# Design review: a minibinder against SecB

The binder covers an exposed strand, a largely hydrophobic helix face and a proline-rich loop on SecB, a protein-export chaperone from Staphylococcaceae. All structures and binding outcomes here are computed predictions, not measurements.

Target sequence: MSGELKFLNYEIEELYYRNDVNQNLKNNKMTPSLECSILQNENDKLKFKIRLKIDLGDEEFKKYDFHAIACIIGDFEIREESEYNLIPNAIAMLFPYIRSLISDLTSKGNKKPIILPPININELLRNAEIDKTEN

Starting 70-residue binder: MEIKEEDVEELLEKMSEISGEKFKDPELYEIKINGEKYYLAFGYDEDDNLRAFLFDEDGEFVAQSVVVSQ

Initially, the binder's first strand and adjoining loop form backbone hydrogen bonds with target L34, C36 and I119. Binder Y29, L40 and F42 gather around target F95, and binder E27 makes a salt bridge with target R99.

## Mutant 1

With V to L at position 68, predicted affinity does not move appreciably. Valine in this binder loop rests against target S2, which leucine only grazes. The starting design remains the running best.

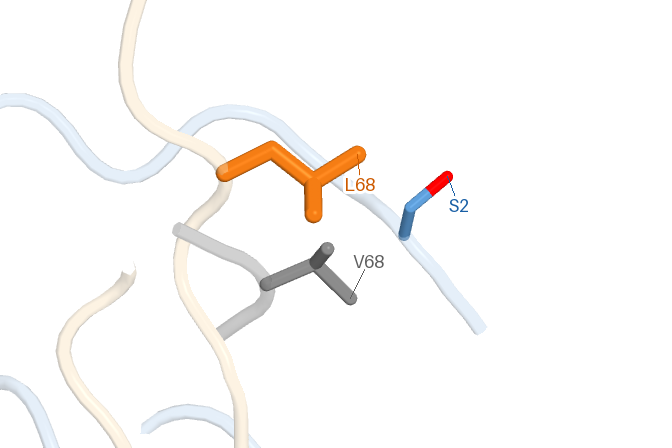
V to L at position 68 beside target S2, with the old side chain gray, the new one orange and the target blue. In every panel, a dashed line is a polar contact in that particular model; some don't hold up in repeat predictions, and the text doesn't count them.

## Mutant 2

The predicted outcome of E to K at position 30, L to A at position 50 and R to Q at position 51 is no real change in binding. In a different pose, binder K30 pairs its backbone with target P32 and L34 and hydrogen-bonds to target S33. Both third-strand positions lose touch with target N89, perhaps offsetting that gain. None is kept.

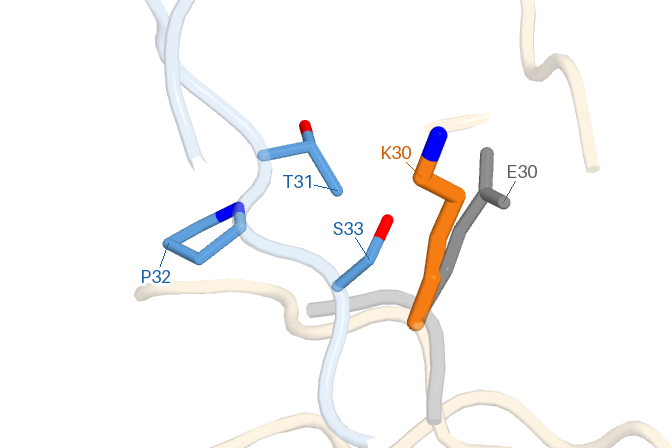
E to K at position 30 with target T31, P32 and S33, the old binder overlaid on the new pose.

## Mutant 3

L to W at position 12, L to W at position 28 and A to F at position 63 give a predicted regression from the running best. Beforehand, binder L28 bonds to the backbone of target I119, binder A63 grazes target P88, and binder L12 has no stable contact. The mutant cannot be placed reliably, so crowding by the three aromatics is only a guess.

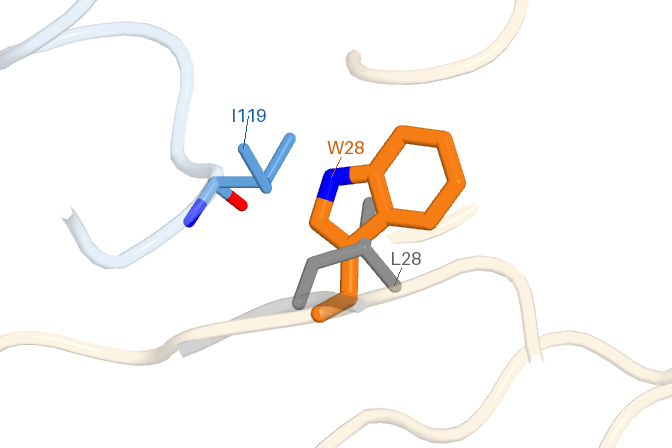
L to W at position 28 with target I119.

## Mutant 4

The mutant with F to Y at position 42 should, by prediction, bind much as the running best does. This second-strand residue leaves target A92 and F95 for P117 and I119 in a different pose. The added hydroxyl may suit the original nonpolar site poorly, and phenylalanine stays.

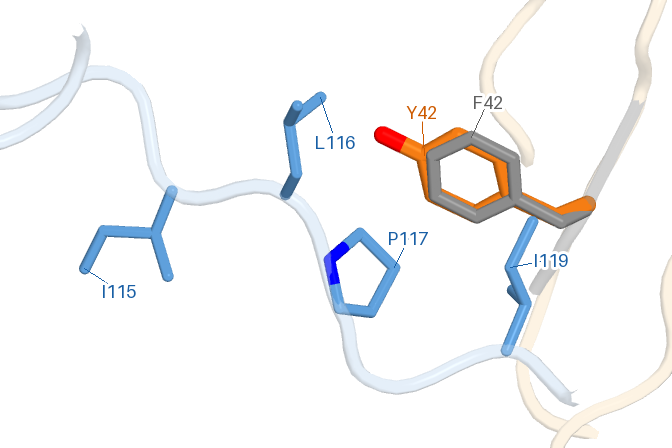
F to Y at position 42 with target I115, L116, P117 and I119, the old binder overlaid on the new pose.

## Mutant 5

L to P at position 28 has a strongly favorable predicted effect. Proline keeps the backbone bond to target I119 and adds contact with target P118 and I121. The pose shifts, bringing the binder's helix onto the target: binder E10 meets target L125, and binder L11 meets target I121 and L124.

Proline's ring may hold the first strand in a shape that permits this packing. That apparently outweighs the losses, which include the hydrogen bond from binder Y29 to target R99. This mutant becomes the running best.

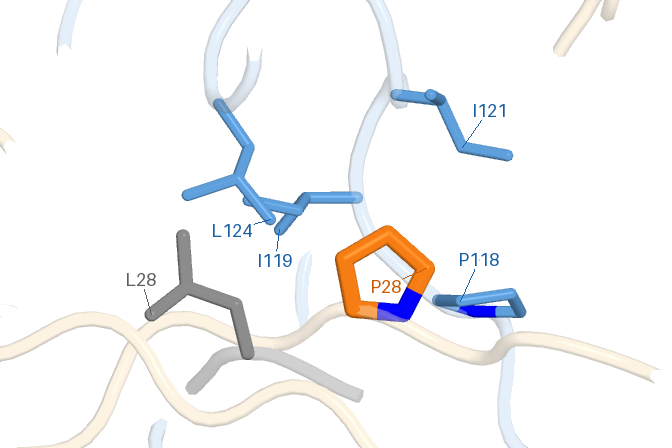
L to P at position 28 with target P118, I119, I121 and L124.

## Mutant 6

Under E to M at position 27, P to M at position 28 and S to N at position 65, predicted affinity falls sharply. Binder M27 cannot form the salt bridge with target R99, and binder N65 retains target N89 but loses P88. Binder M28 keeps its backbone bond, yet the pose shifts and binder E10 and L11 lose their new contacts. No single mutation can be blamed.

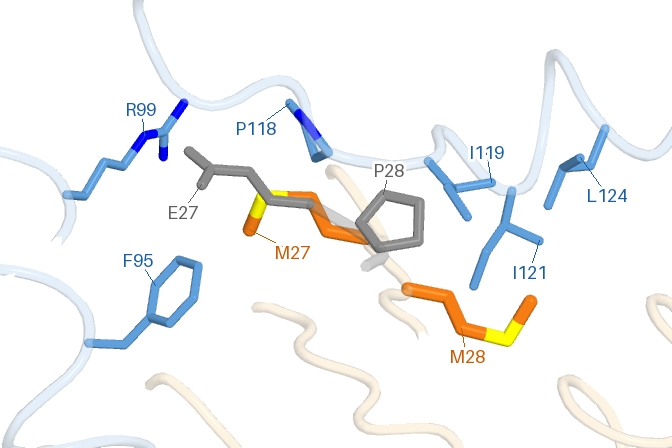
P to M at position 28 and E to M at position 27 with target F95, R99, P118, I119 and I121.

## Mutant 7

The outcome of Y to F at position 44 is a predicted loss of binding. The second-strand tyrosine only brushes target R99, and phenylalanine makes no stable contact. Elsewhere, binder L11 loses target L124 and binder Y39 loses its hydrogen bond to target N127, so the hydroxyl may matter indirectly.

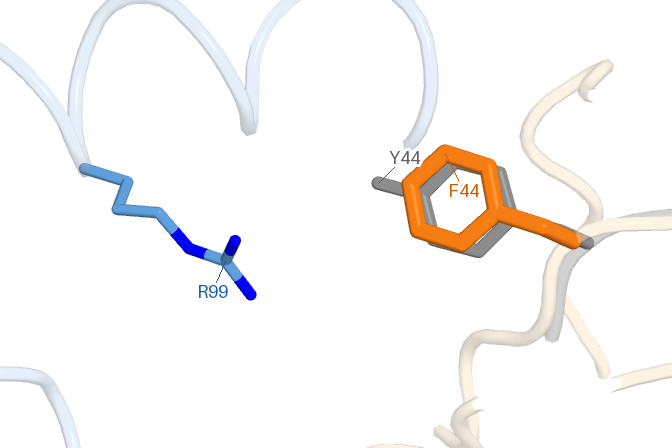
Y to F at position 44 with target R99.

## Mutant 8

K to T at position 14, N to M at position 34 and F to Q at position 42 give a large predicted regression. In the running best, binder K14 lies against target L125 and A128, binder N34 hydrogen-bonds to the backbone of target C36 and I38, and binder F42 covers target A92 and F95. The mutant has no dependable placement, possibly because three separate patches are disturbed together.

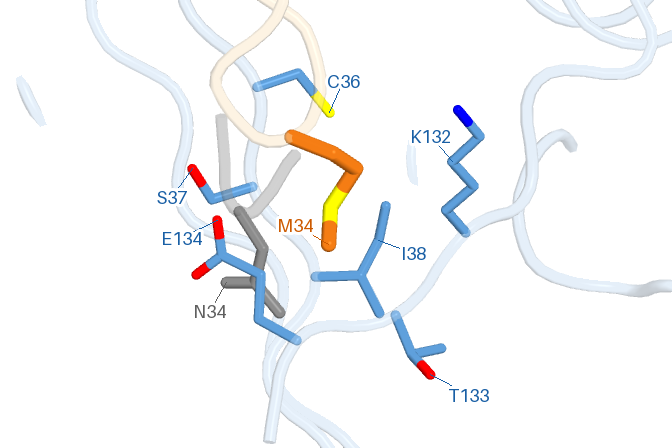
N to M at position 34 with target residues including C36, S37 and I38.

## Mutant 9

The mutant with P to F at position 28 is expected to bind far less avidly than the running best. The backbone bond to target I119 survives, but packing against target P118 and I119 goes. As the pose shifts, binder E10 loses target L125, and binder L11 and Y39 lose target L124. This suggests that proline's shape matters more here than hydrophobic bulk.

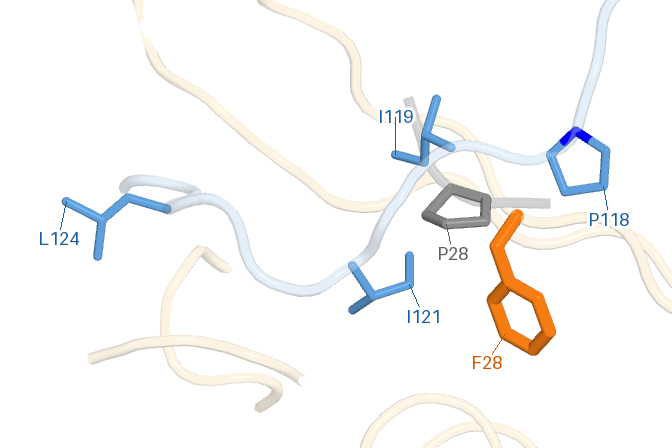
P to F at position 28 with target P118, I119, I121 and L124.

## Mutant 10

S to A at position 69 is neutral for predicted binding. Removing the hydroxyl costs a hydrogen bond to target E4, leaving faint contact with target M1 and E4. A bond between two chain ends probably contributes little. Serine stays.

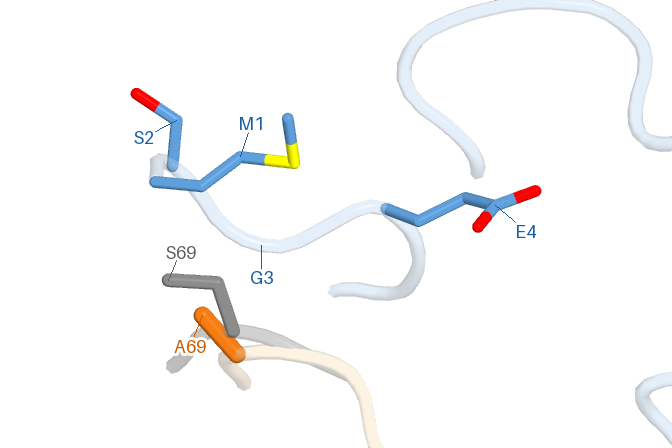
S to A at position 69 with target M1, S2, G3 and E4.

## Mutant 11

Under G to K at position 59, modelled affinity drops steeply. The loop glycine only skims target N127, A128 and D131, and lysine finds no lasting partner. The pose shifts, and binder E10 and L11 lose target I121, L124 and L125. Glycine may allow a turn that lysine strains.

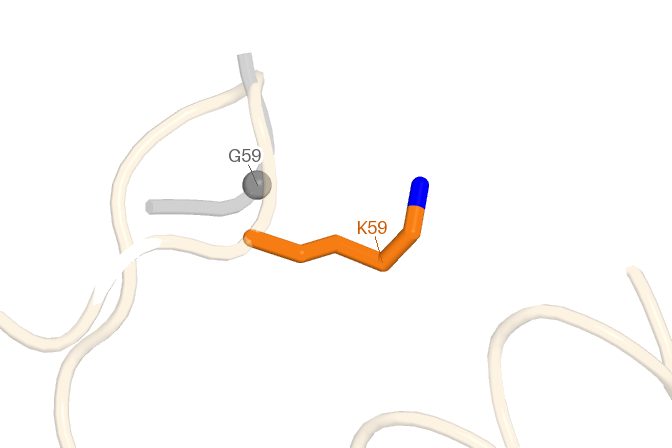
G to K at position 59, the old binder overlaid on the new pose, with no target residue near enough to draw.

## Mutant 12

The computed outcome of E to R at position 30 is a large loss of binding. The first-strand glutamate lies against target I119 and near the like-charged target E123, so a positive charge might seem attractive. However, the mutant yields no trustworthy pose, and the contacts do not explain the loss.

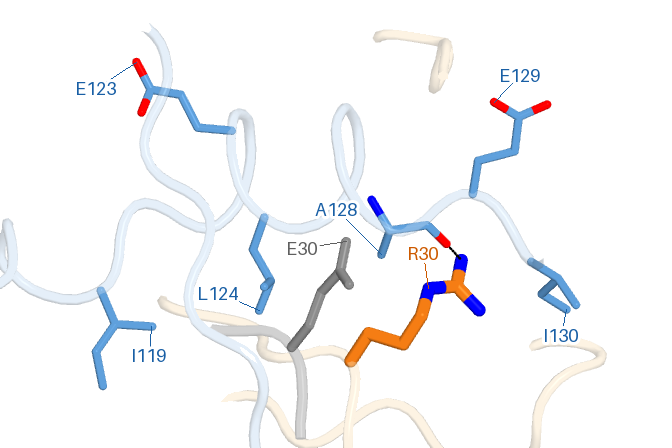
E to R at position 30 with target residues including I119, E123 and E129.

## Mutant 13

V to L at position 68 gives a predicted improvement on the running best. Valine now only grazes target L5, N89 and M93, while the longer leucine settles against target L5. The same mutation is neutral in mutant 1, so its value probably depends on the pose that accompanies binder P28. Leucine is carried forward.

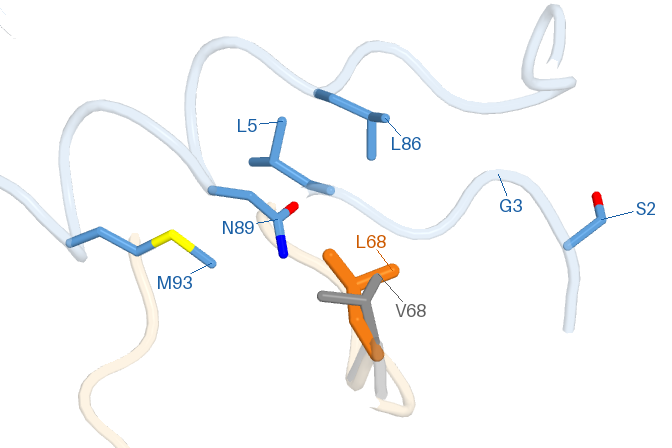
V to L at position 68 with target residues including L5, N89 and M93.

## Mutant 14

The mutant with V to F at position 8, I to D at position 31 and E to F at position 57 is predicted to bind far less avidly. Binder positions 8 and 57 have no stable target contact before or after. Binder I31 lies along target L34, E35 and C36, whereas aspartate hydrogen-bonds to target N85 in a different pose. A charge at this largely nonpolar site is a plausible cause, though it is not tested alone.

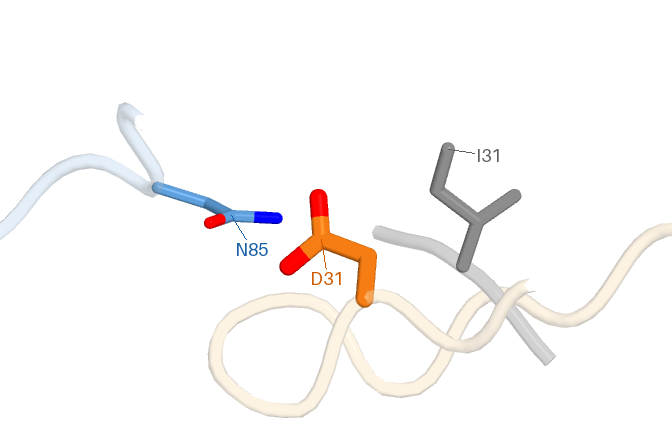
I to D at position 31 with target N85, the old binder overlaid on the new pose.

## Mutant 15

F to V at position 55 has a strongly unfavorable predicted effect. Neither side chain makes lasting target contact from this third-strand position. The pose shifts and even adds a backbone bond between binder E30 and target L34, so the contacts leave the loss unexplained. The ring may support the binder's own fold.

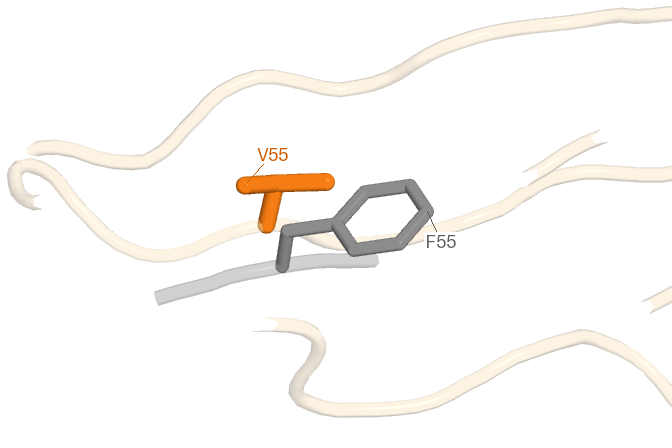
F to V at position 55, the old binder overlaid on the new pose, with no target residue near enough to draw.

## Mutant 16

Under E to H at position 30, F to L at position 42 and V to Y at position 67, predicted affinity moves upward. Binder H30 stays against target I119 and adds a hydrogen bond to target E123. Binder L42 retains target F95 but gives up I91 and A92, while binder L40 gains target I91 and F95. Binder Y39 gains a bond to the backbone of target E123, and binder position 67 still has no stable contact. Credit cannot be divided, and all three mutations are kept.

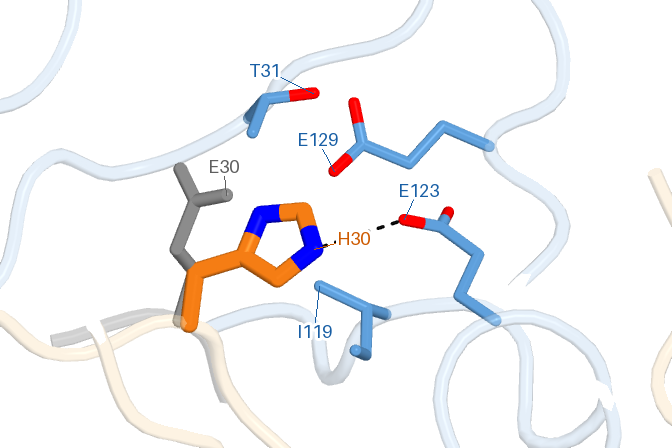
E to H at position 30 with target T31, I119, E123 and E129.

## The best design

Mutant 16 is the best overall, with a confidently modelled interface and far better predicted binding than the start. It carries P28, H30, L42, Y67 and L68.

Final sequence: MEIKEEDVEELLEKMSEISGEKFKDPEPYHIKINGEKYYLALGYDEDDNLRAFLFDEDGEFVAQSVYLSQ

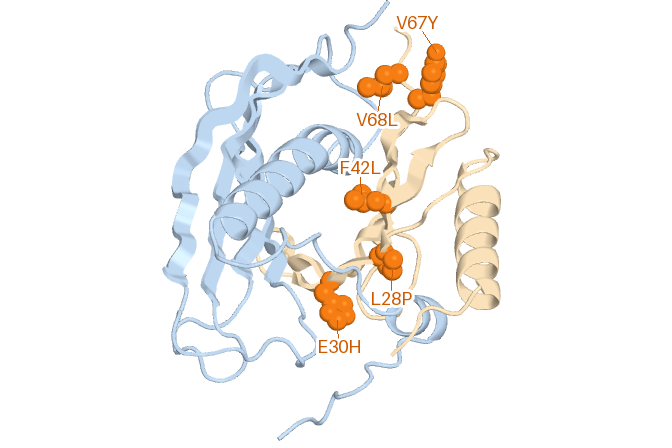
The final complex, with the target pale blue, the binder pale orange and side chains that differ from the start as orange spheres.

## What this target wants

The predictions favor a binder strand that makes backbone bonds to target I119 at one end and target L34 and C36 at the other. Proline at binder position 28 is the clearest preference, probably because it lets binder E10 and L11 reach the hydrophobic patch of target I121, L124 and L125.

Around target L34, I91 and F95, the favored design places the aromatic and aliphatic binder residues Y29, I31, L40 and L42, while binder L68 reaches target L5. Its polar contacts pair acidic binder E27 with target R99, and binder D7 and E10 with target R126. Binder H30 hydrogen-bonds to target E123, although its separate value is unknown.

The predictions disfavor a bulky replacement for binder P28, arginine at position 30 and, less certainly, a charge at position 31. They also favor retaining binder Y44, F55 and G59: each has little or no target contact when mutated, yet the one substitution tried at each lowers predicted binding.